Reading a Nanobody Interface on a Bacterial Winged Helix-Turn-Helix Regulator

A glycine sits in a loop at the heart of this site, and having no side chain, it offers a binder little but its backbone. It belongs to a winged helix-turn-helix transcriptional regulator from bacteria, one of a family of proteins that bind DNA to control genes. The binder is a nanobody. Its structures and its gains and losses alike are computed: every result below is a forecast of how binding shifts, and no experiment has checked it.

Target sequence: MFGENGEKNQSDAKRASRILECLSSPIRLLIVCSLIDGAKNVSAFTSKIGTTKGNISQHLRILEDNGILESEKKGNKVFYSIKNKKIIKLIKEVKKVCQKEKL
Starting binder sequence: QVQLVESGGGLVQAGGSLRLSCAASESISSFFVVGWFRQAPGPEREFVATIFMLEGNTYYRNSVKGRFTISRDNAKNTVYLQMNNMKPEDTAVYYCAALTLLSISGDNLEWYWGQGTQVTVSS

Predicted complex (target, then binder):
Amino acid sequence: MFGENGEKNQSDAKRASRILECLSSPIRLLIVCSLIDGAKNVSAFTSKIGTTKGNISQHLRILEDNGILESEKKGNKVFYSIKNKKIIKLIKEVKKVCQKEKL
Amino acid sequence: QVQLVESGGGLVQAGGSLRLSCAASESISSFFVVGWFRQAPGPEREFVATIFMLEGNTYYRNSVKGRFTISRDNAKNTVYLQMNNMKPEDTAVYYCAALTLLSISGDNLEWYWGQGTQVTVSS
Repeated sequence: MFGENGEKNQSDAKRASRILECLSSPIRLLIVCSLIDGAKNVSAFTSKIGTTKGNISQHLRILEDNGILESEKKGNKVFYSIKNKKIIKLIKEVKKVCQKEKL
Repeated sequence: QVQLVESGGGLVQAGGSLRLSCAASESISSFFVVGWFRQAPGPEREFVATIFMLEGNTYYRNSVKGRFTISRDNAKNTVYLQMNNMKPEDTAVYYCAALTLLSISGDNLEWYWGQGTQVTVSS
């Protein structure tokens, strides 16, 4: 039985807050940035970001649970990609804000 | 542009210690990540140790955990790698590297790299 309230009214504020909270972590931001080019498995991140496989796996799970990433199993490997391409536009706007503050 | 200068490399006997230094041209507190990578004779440059500047969390390659320690001195604008109980397999060119948000352009994650410092561990 679905709840009477549904998710619409409460979820707008909570979803926006969750997205911002997820992207406020430096490592999660770097993970999402590294996925702009396409899907990657966990081992691609360790060499690129310079951290452990366990740390990357923890953050990928958080990003997937919050709807920022999605995963696909191919053989014995799991590949992650950006679920909502509008996240890419959001990151680019954040970079513009940081650049303008230096002007 | 960001410039990173490594020092402290050299020859050391197995079991010995070295401390590498990485001086940055910009404040290290402005970086997301600063760390050390190394390249031995062979195929790939590998992660050794990193420090995430905002939270202070440190991460190590398993083979160096417990022997190497990454640290920082914000006043001296320097990141260090203390390497203890060194082994012949630690022989490599060690590179200091840094990421900022603004270095995410084109390829999305563009590390700034130092020129590297040779570390040789004799048996």

Residues are counted straight along each chain, not by an antibody scheme. The glycine is the target's G50. In the starting design, the side chain of binder T50 (CDR2) hydrogen-bonds to its backbone, and framework F47 rests against it. Around it the target shows a greasy patch (P26, I27, L30, I49), met by binder F32, F52, L54, L99 and L109, and a helix carrying K95 and Q99, met by the binder's CDR3. The target's D37 lies close to binder D107, acid facing acid.

Is complex formation with the target predicted to be favoured or disfavoured by Y59A? Disfavoured, and the starting design stays the best so far. Y59, in CDR2, packs against target T51 and N55 and hydrogen-bonds to N55. Alanine has neither the ring nor the hydroxyl, which probably accounts for the loss, though the model settles on no trustworthy pose to confirm it.

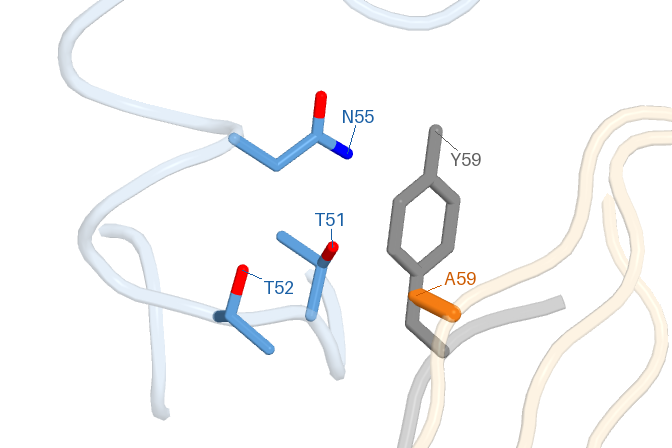
Close-up of Y59A with target residues T51, T52 and N55; the old side chain is gray, the new one orange and the target blue. Only one of the repeated predictions is pictured each time, with dashes for its possible hydrogen bonds; the text counts only contacts that most of the models share.

Is T50P, also in CDR2, likely to hurt the interaction with the target? Yes, the prediction is that it hurts it badly, so T50 stays. The threonine's side chain hydrogen-bonds to the backbone of target G50 and lies against that residue. Proline's side chain cannot make such a bond, a likely reason for the drop. Here too the modelled pose is too uncertain to read.

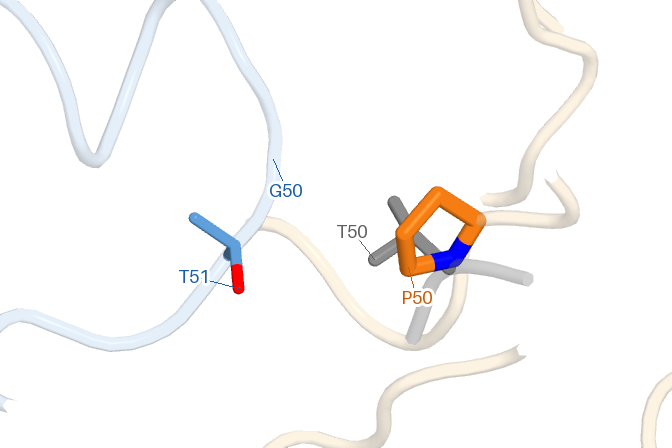
Close-up of T50P with target residues G50 and T51.

Would L99M be a gain or a loss for predicted binding? Neither one, so the best design so far is unchanged. L99, in CDR3, packs on the target's L30, and the methionine does the same. The two side chains are similar in size and both are greasy, so the swap plausibly costs nothing.

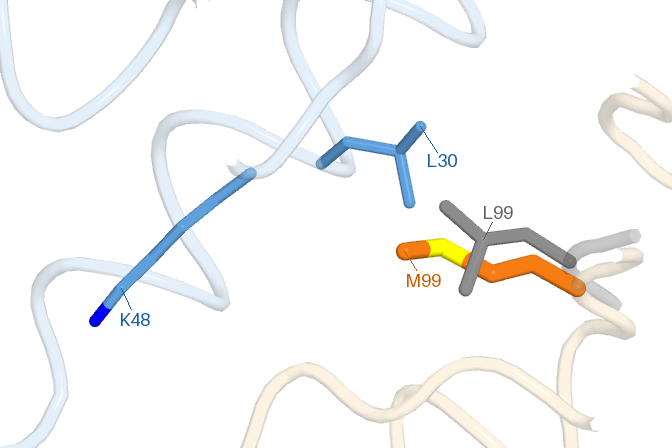
Close-up of L99M with target residues L30 and K48.

Up, down, or flat: how does F32I affect predicted binding? Flat, and it is not carried forward. In CDR1, F32 touches target P26, L29 and L30, while isoleucine keeps only L30. Binder D107 now packs on target D37. Isoleucine is still greasy, which may be enough at this spot.

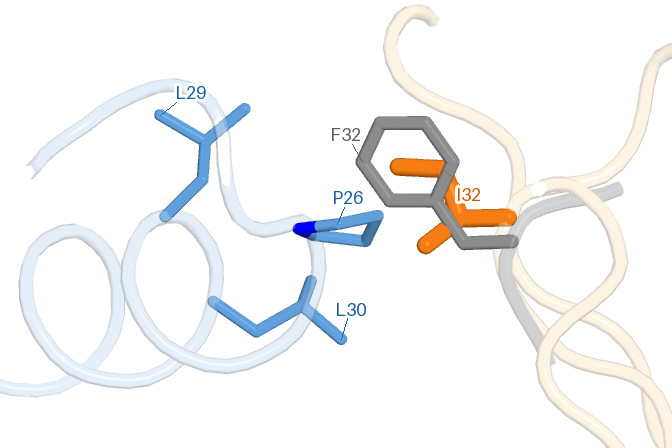
Close-up of F32I with target residues P26, L29 and L30.

Had the binder carried F32I+Y59L, would it be expected to hold the target more firmly? No, far less firmly, and the pair is dropped. F32I alone is about neutral, so suspicion falls on Y59L, whose leucine has no hydroxyl to bond with target N55. Y59L is never tried alone, however, and the model offers no reliable pose for either new side chain.

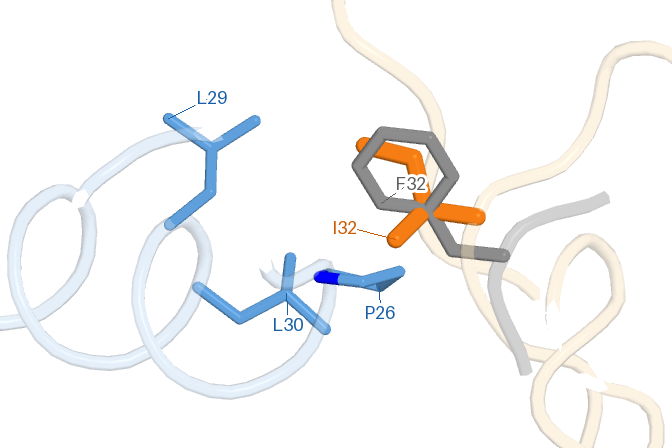
Close-up of F32I, from the design that also carries Y59L, with target residues P26, L29 and L30.

Is complex formation predicted to be favoured or disfavoured by F32G? Neither; it is about unaffected, and F32 remains. Glycine gives up the contacts with target P26, L29 and L30 and makes no lasting ones of its own, while binder I104 newly packs on target K95. The phenylalanine's contacts seem to be worth little to the predicted result.

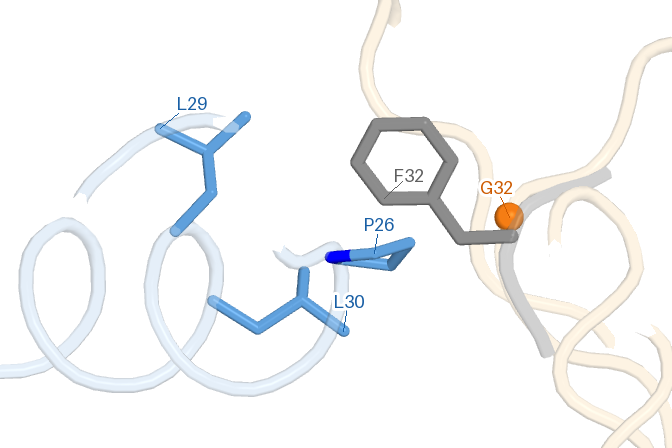
Close-up of F32G with target residues P26, L29 and L30.

Is D107H, in CDR3, likely to hurt the interaction? No, the prediction stays about the same, and the substitution is not kept. D107 sits near target D37, two like charges together. Histidine removes the binder's negative charge and packs on D37, yet nothing is gained, so the repulsion is probably weak.

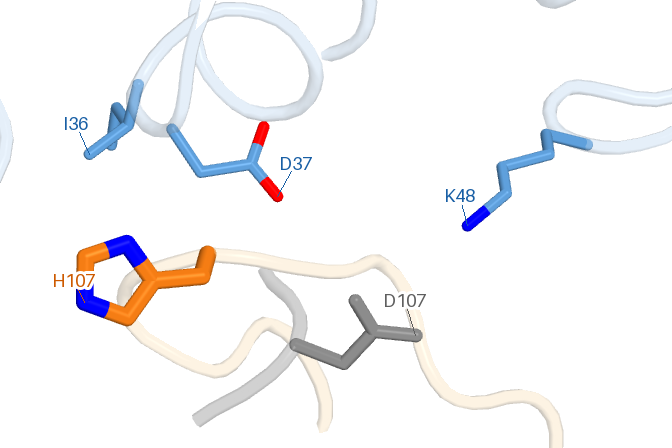
Close-up of D107H with target residues I36, D37 and K48.

Would L99A be a gain or a loss for predicted binding? A loss, and L99 stays. The leucine packs on target L30, and methionine in its place did as well. Alanine is much smaller and probably fills too little of that greasy contact, although its modelled position is not dependable.

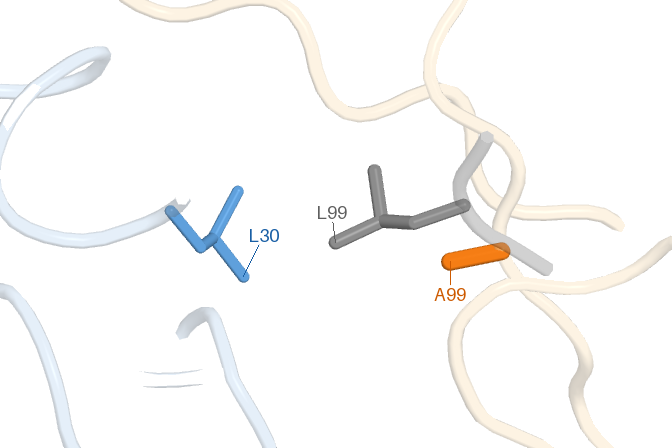
Close-up of L99A with target residue L30.

Up, down, or flat: what does D107E do to predicted binding? Flat, and the best design so far stands. Glutamate keeps the charge on a longer side chain and only grazes target D37. Elsewhere, binder F52 gains contact with target P26 and L30, while the backbone hydrogen bond from binder I104 to target K95 disappears. These changes may roughly offset one another.

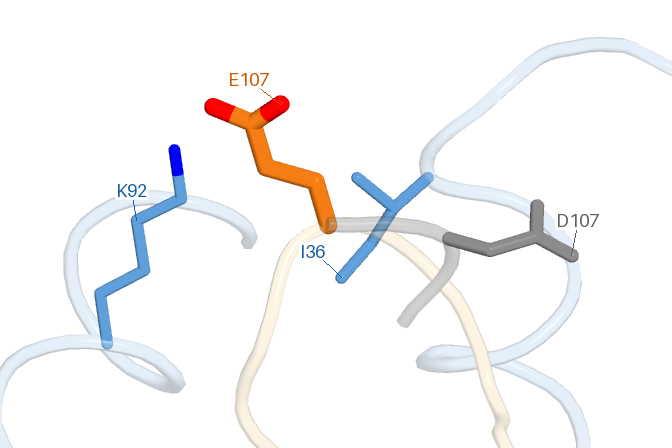
Close-up of D107E, the old binder laid onto the new pose, with target residues I36 and K92.

Had the binder carried G56N, would it be expected to hold on more firmly? Yes, more firmly, and G56N becomes part of the best design so far. Yet position 56, in CDR2, has no lasting contact with the target before or after. The one change seen is framework F37 of the binder packing on target S47. The contacts do not really explain this gain.

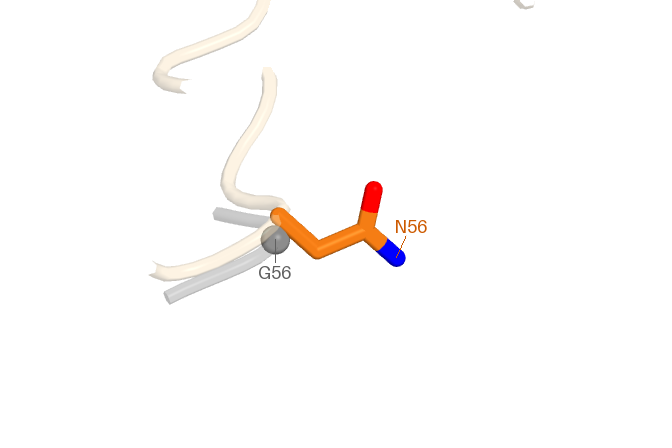
Close-up of G56N; no target residue is close enough to be drawn.

Is complex formation predicted to be favoured or disfavoured by F52L+L101V? Disfavoured, so neither is kept. In CDR2, F52 packs on target I27, I49 and T51, but leucine reaches only I27. In CDR3, V101 keeps the leucine's contact with target C98 and adds K95. Binder F37 loses target S47. The smaller side chain at 52 may be at fault, but the pair cannot be separated.

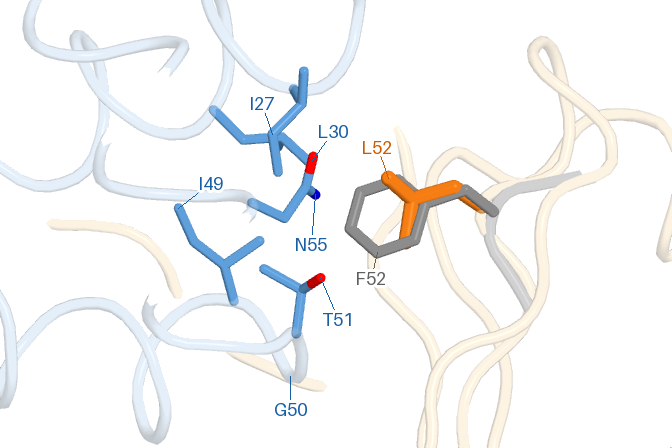
Close-up of F52L with target residues I27, L30, I49, G50, T51 and N55.

Is F52H+L101F likely to hurt the interaction? No, it is predicted to help, and both substitutions join the best design so far. H52 trades greasy contacts for a side-chain hydrogen bond to the backbone of target G50. F101 covers more than the leucine did, touching target K95, C98 and Q99, and binder W111 now packs on G50. Polar chemistry at 52 and a larger ring at 101 may both help; this design cannot say how much each gives.

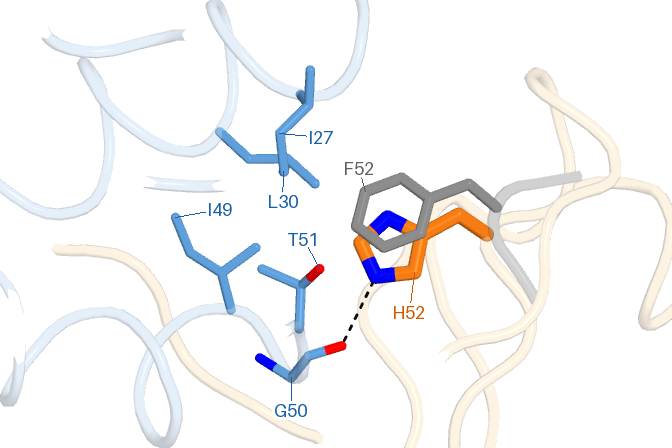
Close-up of F52H with target residues I27, L30, I49, G50 and T51.

Would H52M be a gain or a loss for predicted binding? A heavy loss, and H52 stays. Methionine only brushes target I27, I49, G50 and T51, and the bond to G50's backbone is gone. Contacts shift elsewhere too: binder F37 leaves target S47 and W111 leaves G50, while F32 and F101 both pick up L29. Losing the hydrogen bond is the likeliest reason, since methionine's side chain is a poor partner for one.

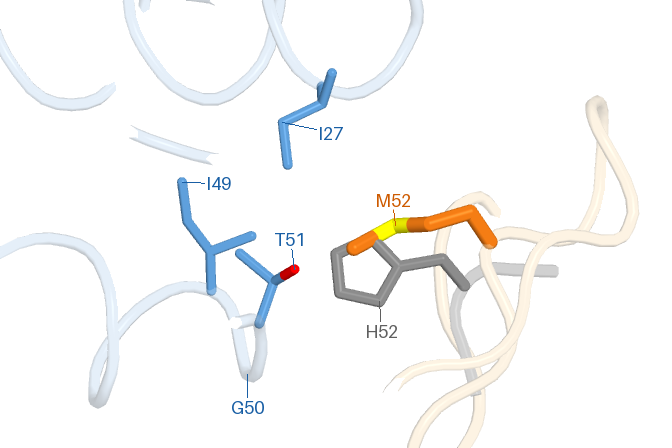
Close-up of H52M with target residues I27, I49, G50 and T51.

Up, down, or flat: how does N108G, in CDR3, affect predicted binding? Up, and it is carried forward. N108 packs on target D37, whereas glycine merely skims C33 and I36. The gain comes despite a lost contact, so perhaps this spot suits a residue with no side chain to accommodate.

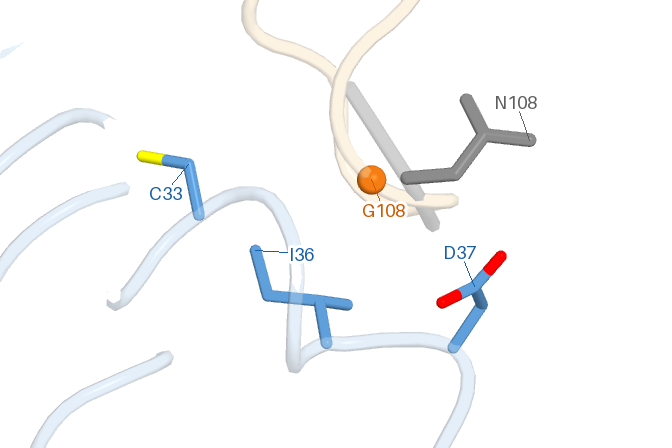
Close-up of N108G with target residues C33, I36 and D37.

Had the binder carried L109M, would it be expected to hold on more firmly? No, less firmly, and L109 stays. This CDR3 leucine packs on target L30, C33 and S34. Methionine keeps all three and adds K48, and the backbone of binder L102 gains a hydrogen bond to target K95. By contacts alone this should not be worse, so they leave the loss unexplained.

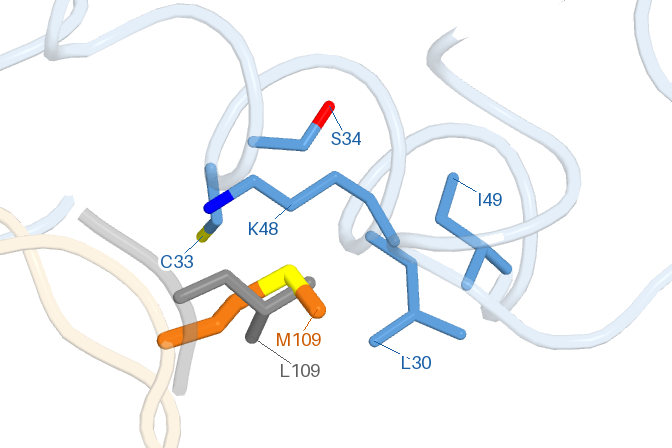
Close-up of L109M with target residues L30, C33, S34, K48 and I49.

Is complex formation predicted to be favoured or disfavoured by G108D? Disfavoured, and G108 stays. The aspartate forms a salt bridge with target K48 but also brings its negative charge close to target D37, and binder F37 loses S47. The like charges may cancel what the salt bridge offers.

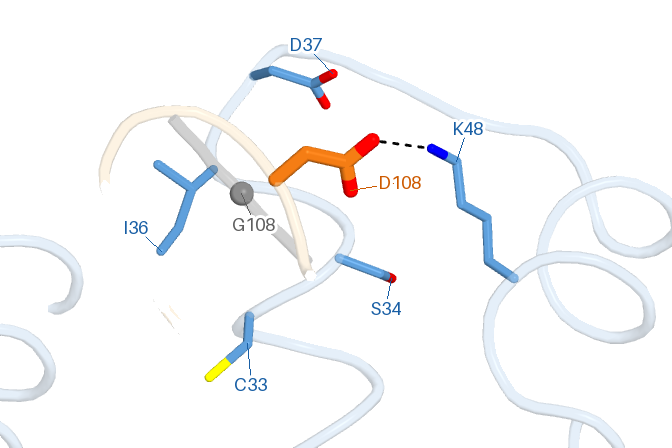
Close-up of G108D with target residues C33, S34, I36, D37 and K48.

Is T50S+L99K likely to hurt the interaction? Yes, severely by the prediction, and neither is kept. S50 keeps both the side-chain hydrogen bond to target G50's backbone and the packing there. K99 still lies on target L30 and bonds to the backbone of K48, but binder L109 loses L30 and S34. Binder E55 gains P26 and a bond to I27's backbone. A charged lysine in a greasy contact is the likelier culprit, though the pair is not separated.

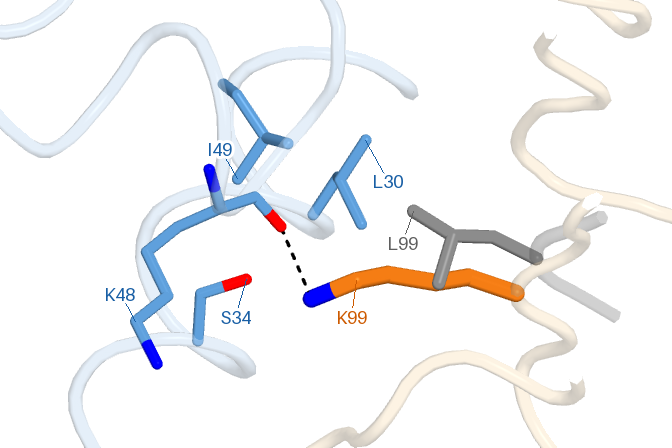
Close-up of L99K with target residues L30, S34, K48 and I49.

Would L102D, in CDR3, be a gain or a loss for predicted binding? A gain, and it is carried forward. L102 only skims target K95 and Q99, and D102 has no more than a faint touch on K95. Binder F101 gains a backbone hydrogen bond to K95, and E55 packs on P26. A negative charge near the target's lysines is a plausible benefit, although no salt bridge appears.

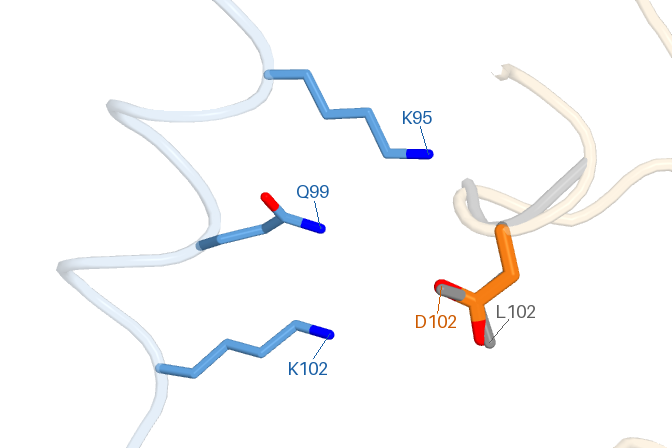
Close-up of L102D with target residues K95, Q99 and K102.

The best design overall therefore carries F52H+G56N+L101F+L102D+N108G, and it is predicted to bind far better than the starting design.

Final binder sequence: QVQLVESGGGLVQAGGSLRLSCAASESISSFFVVGWFRQAPGPEREFVATIHMLENNTYYRNSVKGRFTISRDNAKNTVYLQMNNMKPEDTAVYYCAALTFDSISGDGLEWYWGQGTQVTVSS

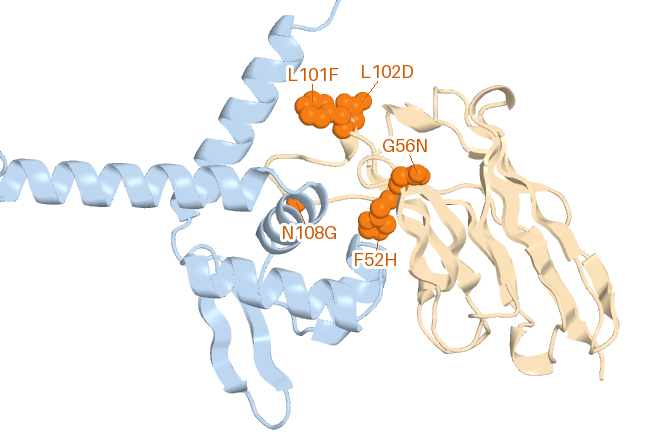
The whole final complex, target pale blue and binder pale orange, with the side chains that differ from the start as orange spheres.

What does this target want from a binder? Around its G50, the predictions favor side chains that can hydrogen-bond to the backbone: threonine at 50, where proline fares very badly, and histidine at 52, where methionine does. Beside them, Y59 should keep its ring and hydroxyl for target T51 and N55; alanine is worse, and leucine fails in a pair.

Against the target's L30, position 99 needs a greasy side chain of some length. Leucine and methionine serve equally, alanine is too small, and lysine appears only in a pair that does very poorly. L109 is best left as leucine, even though contacts do not show why.

Facing the helix with K95, the predictions favor aspartate at 102 and probably phenylalanine at 101, which was never tested apart from a change at 52. Near target D37, glycine at 108 is preferred to asparagine or aspartate, while position 107 tolerates aspartate, glutamate or histidine. Position 32 is just as forgiving when changed alone in the starting design. Asparagine at 56 is favored for reasons the contacts do not reveal.

What to avoid, then, is proline at 50, the loss of hydrogen bonding at 52, a shrunken side chain at 99, and an added acid at 108.